Q: What surface of the target does this binder cover?

A: The target is the copper chaperone CopZ, from the Terrabacteria group. The binder covers a loop and helix carrying two cysteines and a histidine, along with a neighbouring acidic stretch where another helix runs into a loop. All structures and outcomes here are computed predictions, not measurements.

Q: The target sequence is: MENAVIHVNGMSCQHCVNAVTNAVGALSGVSDVKVDLKAKTATVDFDKDKVTLDKIKAAIEDQGYDVV

The starting minibinder, 88 residues long, is: SVRKPLKRVMFLPETIAKTSSPVAAAKLLSFAALIRSKLEEGVSRREARRLLDMFESLIDSLEKAGGVSPSDIEDMKAELRQARIDVQ

Predicted structure:
């Protein structure tokens, strides 16, 4: 089980937090998503055998946010 | 790139429409559909700025008319501010 802190630009409100949480949390292999709007981070626990960090980042970008 | 901020400006009204009055929801969904159409065609930075001006007018209209919660109005204003930064 892996943990990654992903820096995310463009998050401006609670709806943004919900969008990222839902998109990343729907990926098979992701067990936890914590989005911190103030810190501009998404902290993700995931199974590297089921999902890649790149796929997690892509899910965030598909919602309209920039992964730094 | 102007695509990512426009995606957010499309998705937020779609989400807020679900908890808005029928009239407000129709306006929000109509605007989201316009953004979706422009994203499919390809959109210039100048056109993106025009679309954000339209979003501002929509927000102001909804704030005056009611049918959208004050917190959702503030969320749309926050998104507009961020999108203007990202598009400029």
């Amino acid at each position: 089980m892996e943990n990654a802190v992903i820096h995310v630009n463009g998050m401006s409100c609670q709806h943004c937090v919900n969008a990222v949480t839902n998109a990343v949390g729907a990926l098979s292999g992701v067990s936890d998503v914590k989005v911190d709007l103030k810190a501009k981070t998404a902290t993700v626990d995931f199974d590297k055998d089921k999902v890649t960090l790149d796929k997690i980042k892509a899910a965030i970008e598909d919602q309209g946010y920039d992964v730094v | 790139s102007v695509r990512k901020p426009l995606k957010r400006v499309m998705f937020l009204p779609e989400t807020i429409a679900k908890t808005s009055s029928p009239v407000a929801a129709a306006k929000l969904l109509s605007f989201a559909a316009l953004i979706r159409s422009k994203l499919e065609e390809g959109v210039s930075r100048r056109e993106a700025r025009r679309l954000l001006d339209m979003f501002e007018s929509l927000i102001d209209s909804l704030e005056k008319a009611g049918g959208v919660s004050p917190s959702d109005i503030e969320d749309m204003k926050a998104e507009l501010r961020q999108a203007r930064i990202d598009v400029q």

How do they meet?

A: On binder helix 1, Lys4 forms salt bridges with target Glu61 and Asp66, Arg8 hydrogen-bonds to the backbone of target Gly64, Phe11 rests on target Gln63, and Leu12 and Ile16 lie against target His15. Binder helix 4 runs past target Gly10, Ser12, Cys13 and His15. Each candidate is compared with the incumbent, the best design so far.

Q: Does mutating binder lysine 7 to leucine make the association less stable?

A: No, predicted stability is about the same. Lys7, on helix 1, only grazes target Asp62 and Gly64. Leucine settles against Gly64 without evident benefit, so the starting design remains the incumbent.

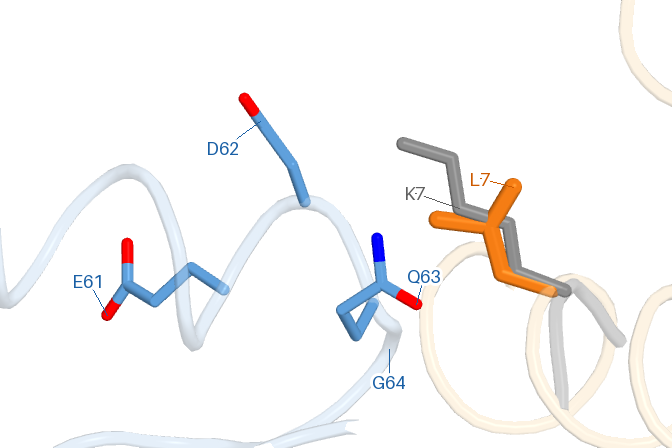
Binder lysine 7 (old side chain, gray) to leucine (new, orange) is shown beside target Glu61 through Gly64 (blue). Here and below, any dashes link polar atoms that lie close in one sampled model; the discussion ignores those that don't recur across predictions.

Q: Does lysine 4 to valine sacrifice binding strength?

A: Yes, much of the predicted strength goes, and the mutation is dropped. The candidate has no reliable bound pose, but short, nonpolar valine presumably cannot replace lysine's salt bridges to target Glu61 and Asp66.

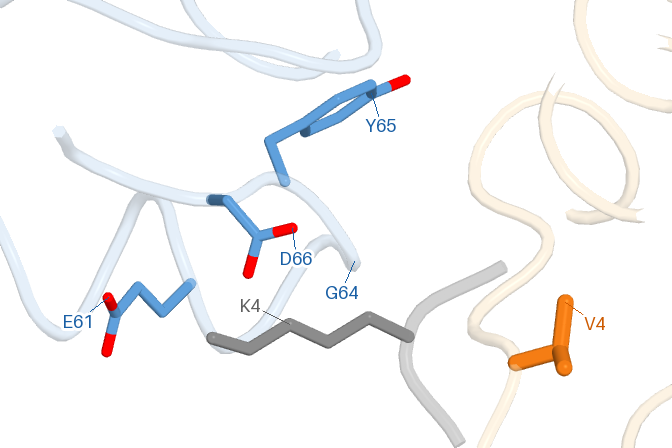
Lysine 4 to valine is overlaid on the earlier pose, near target Glu61 and Asp66.

Q: What does phenylalanine 11 to valine do to the interaction?

A: It loosens the modelled interaction, so Phe11 stays. Valine may be too small to cover target Gln63 as the ring does, although this candidate's placement is uncertain.

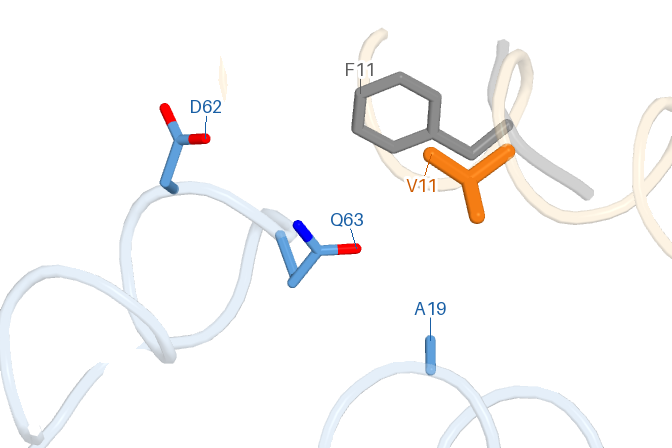
Phenylalanine 11 to valine appears with target Ala19, Asp62 and Gln63.

Q: If the binder carried isoleucine 16 to phenylalanine, would binding get stronger?

A: No, it is predicted to weaken, and Ile16 stays. Isoleucine sits against target His15, where a rigid ring may fit poorly. No dependable pose emerges to confirm that.

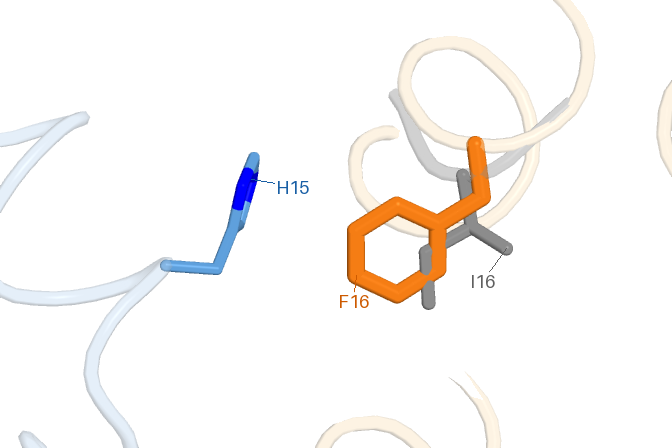
Isoleucine 16 to phenylalanine is shown beside target His15.

Q: How does isoleucine 16 to asparagine change affinity?

A: It probably lowers it sharply, by prediction, and is discarded. The pose is again unresolved. With both a larger and a polar replacement faring worse, target His15 seems to suit a medium-sized aliphatic partner here.

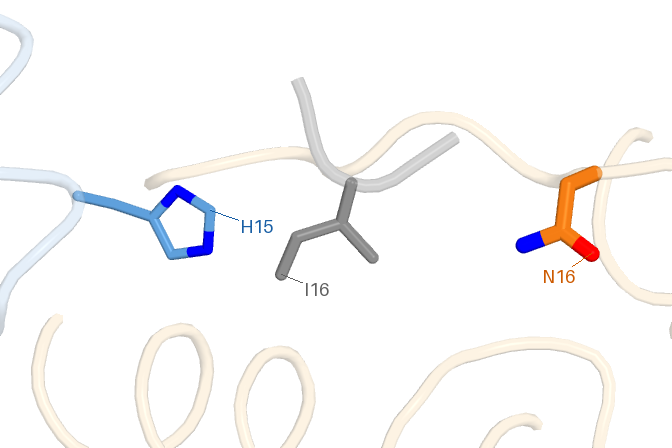
Isoleucine 16 to asparagine is overlaid on the earlier pose, beside target His15.

Q: Does lysine 4 to histidine make the association less stable?

A: No, the modelled association becomes more stable, and this candidate becomes the incumbent. Histidine gives up the salt bridges but still touches target Glu61 and Gly64, lies against Asp66, and hydrogen-bonds to Asp66 and the Tyr65 backbone. Taken with the valine result, this suggests that the site rewards well-placed polar contacts and need not have a full positive charge.

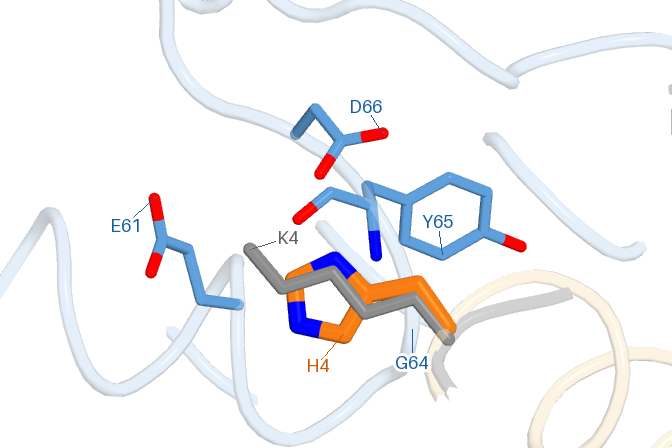
Lysine 4 to histidine appears with target Glu61, Gly64, Tyr65 and Asp66.

Q: Does glutamate 79 to valine sacrifice binding strength?

A: No, predicted strength improves greatly, and Val79 joins His4 in the incumbent. Before the mutation, this helix 4 glutamate only brushes target Ser12 and Cys16. Valine brushes those and Cys13, while binder Arg8 loses a hydrogen bond to the target Gly10 backbone. These contacts hardly explain the gain, though removing a poorly paired charge near the cysteines may help.

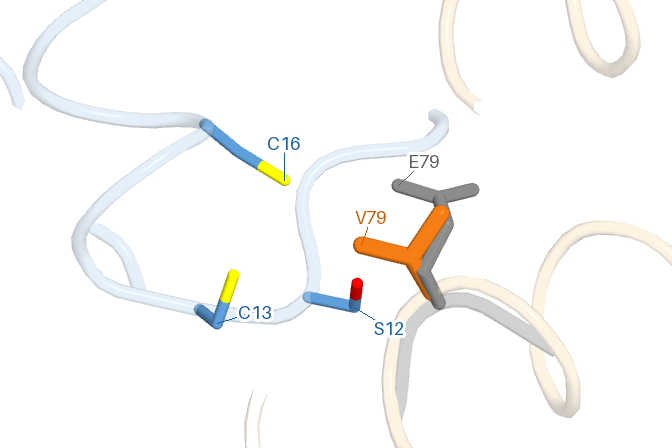
Glutamate 79 to valine is shown with target Ser12, Cys13 and Cys16.

Q: Say what proline 13 to leucine and phenylalanine 31 to leucine together do to the interaction.

A: They tighten the predicted interaction, and both are carried forward. Neither position, in helices 1 and 2 respectively, steadily touches the target before or after. Binder Ile16 regains contact with target His15, while binder His4 stops packing against target Asp66. Replacing proline might regularize helix 1, but neither mutation can be credited alone.

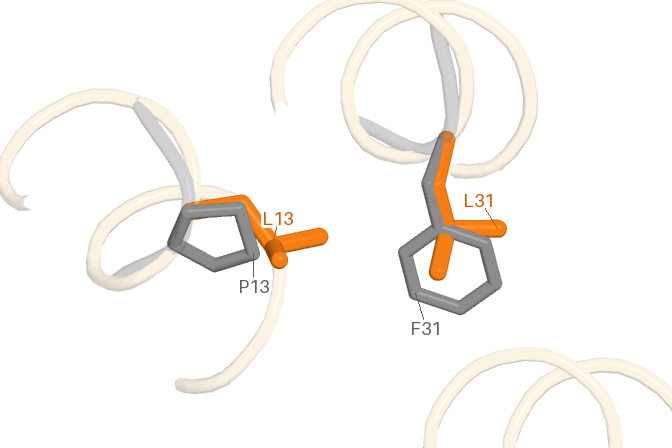
Proline 13 to leucine and phenylalanine 31 to leucine are shown, with no target residue close enough to draw.

Q: With aspartate 60 to glutamate, would binding get stronger?

A: No, it is expected to stay about the same. This helix 3 position keeps its charge and has no lasting target contact either way. The incumbent stands.

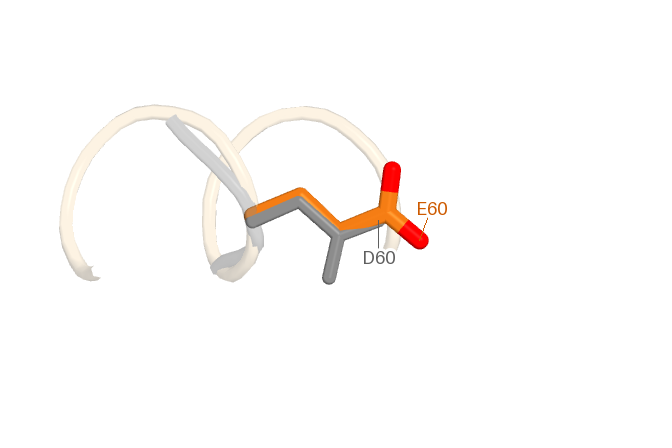
Aspartate 60 to glutamate is shown, with no target residue close enough to draw.

Q: How do phenylalanine 11 to asparagine and aspartate 75 to valine together change affinity?

A: They probably lower it, with a large predicted loss, and neither is kept. In the incumbent, Phe11 covers target Gln63, and Asp75, on helix 4, meets target Cys13 and His15. The candidate cannot be placed reliably, and either mutation or both could be responsible.

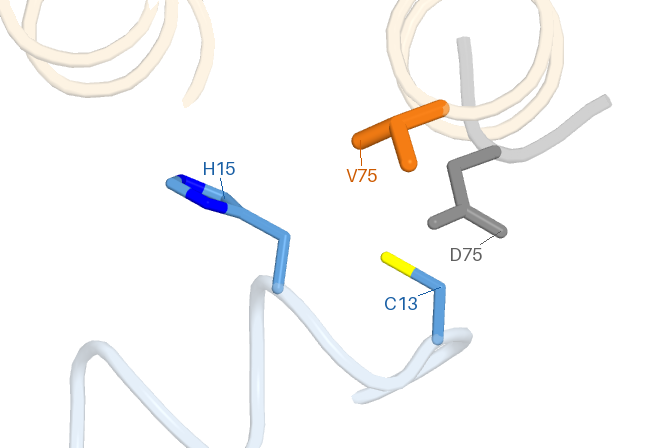
Aspartate 75 to valine appears beside target Cys13 and His15.

Q: Does proline 5 to threonine make the association less stable?

A: Yes, far less stable in the prediction, so Pro5 stays. Both residues merely skim target Gly64 from helix 1. Binder Ser1 and Arg8 gain hydrogen bonds to target Asp66 and Gly10 respectively, while binder Lys7 loses contact with target Gly64. These shifts do not explain so large a loss.

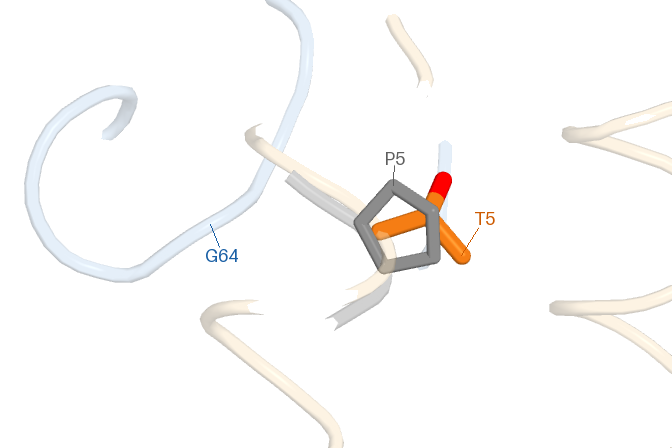
Proline 5 to threonine is shown near target Gly64.

Q: Does phenylalanine 11 to tryptophan sacrifice binding strength?

A: Yes, computed strength falls steeply, and the incumbent stands. Tryptophan still rests on target Gln63, binder His4 regains packing against target Asp66, and binder Asp75 gains a hydrogen bond to target His15. The larger ring may fit awkwardly, but the contacts show no cause.

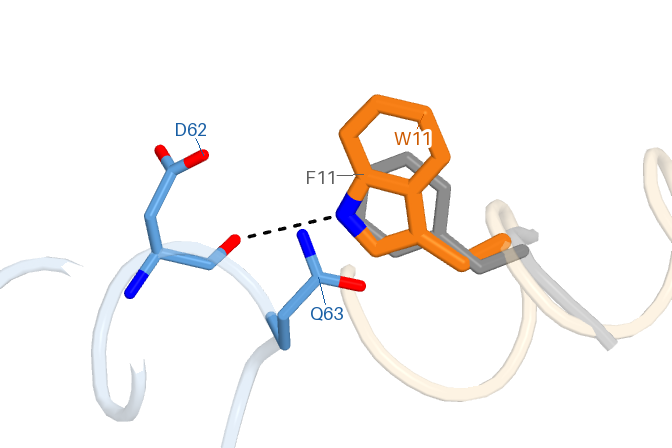
Phenylalanine 11 to tryptophan appears with target Asp62 and Gln63.

Q: What do lysine 7 to histidine and binder threonine 15 to serine do to the interaction?

A: They loosen the modelled interaction greatly, and both are dropped. In the incumbent's helix 1, Lys7 lies against target Gly64 and Thr15 grazes target His15. Without a trustworthy new pose, the cause stays open.

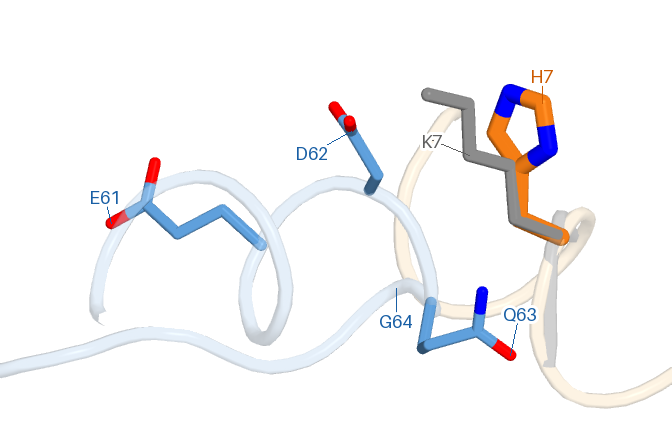
Lysine 7 to histidine is shown beside target Glu61 through Gly64.

Q: If the binder carried phenylalanine 11 to tyrosine and valine 79 to phenylalanine, would binding get stronger?

A: No, it is predicted to weaken greatly, so neither is kept. Tyr11 retains contact with target Gln63, and Phe79 presses against target Cys13, His15 and Cys16, where valine makes only glancing contact. Binder Asp75 gains a hydrogen bond to target His15, but binder Lys7 and Ile16 lose their packing. Bulk at 79 might displace helix 1, though tyrosine could also contribute.

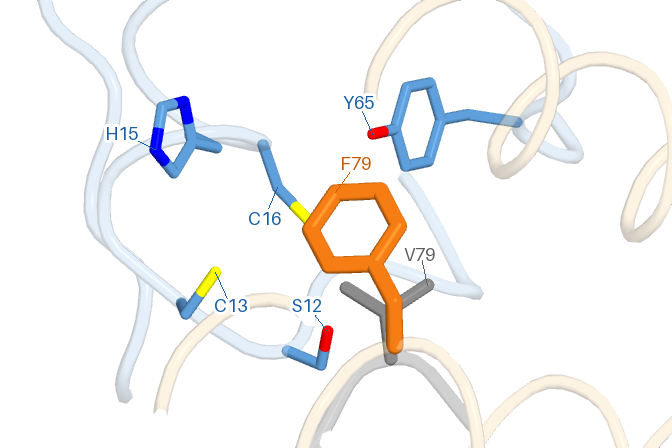
Valine 79 to phenylalanine appears with target Ser12, Cys13, His15, Cys16 and Tyr65.

Q: How does aspartate 75 to glutamine change affinity?

A: Predicted affinity probably drops a long way, and Asp75 stays. Its short, acidic side chain may suit the spot against target Cys13 and His15 better than a longer, neutral one, but the new pose is too uncertain to tell.

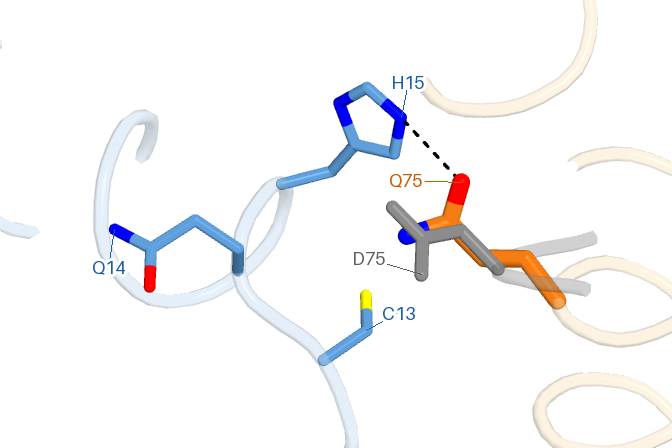
Aspartate 75 to glutamine is shown with target Cys13, Gln14 and His15.

Q: In the present incumbent, does lysine 7 to leucine make the association less stable?

A: No, computed stability is about the same, and Lys7 is retained. Both side chains lie against target Gly64, suggesting that this contact does not need the charge.

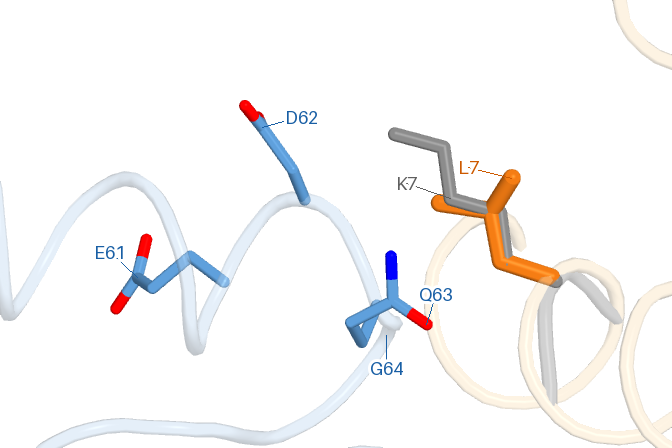
Lysine 7 to leucine appears beside target Glu61 through Gly64.

Q: Which design is best overall?

A: It combines lysine 4 to histidine, proline 13 to leucine, phenylalanine 31 to leucine and glutamate 79 to valine. It is predicted to bind far better than the start, with a confidently modelled interface.

Its sequence is: SVRHPLKRVMFLLETIAKTSSPVAAAKLLSLAALIRSKLEEGVSRREARRLLDMFESLIDSLEKAGGVSPSDIEDMKAVLRQARIDVQ

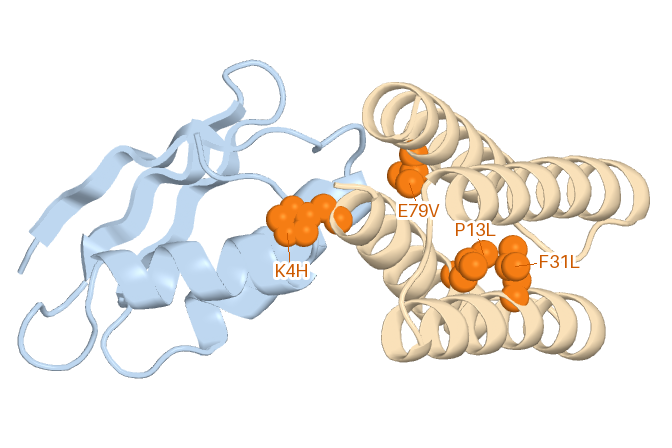
The final complex shows the target in pale blue, the binder in pale orange and the mutated side chains as orange spheres.

Q: What does this target want from a binder?

A: Along the target's acidic stretch, the predictions favor binder His4 hydrogen-bonding to target Asp66, and Phe11 on target Gln63. Binder Arg8, never varied, bonds to the target Gly64 backbone and forms a salt bridge with Asp66. Position 7 accepts lysine or leucine.

Around target His15, they favor the binder's aliphatic Ile16 and short, acidic Asp75, alongside the untested Leu12 and Asp72. Near the target's cysteines, valine is preferred to glutamate at binder position 79. Leucines at 13 and 31 help as a pair, away from the interface. Binder Asp86 remains near the like-charged target Asp66, a possible weakness that no candidate probes.

The predictions argue against valine at binder position 4, threonine at 5, valine or tryptophan at 11, phenylalanine or asparagine at 16, and glutamine at 75. They also caution against choosing a side chain just because it adds contacts.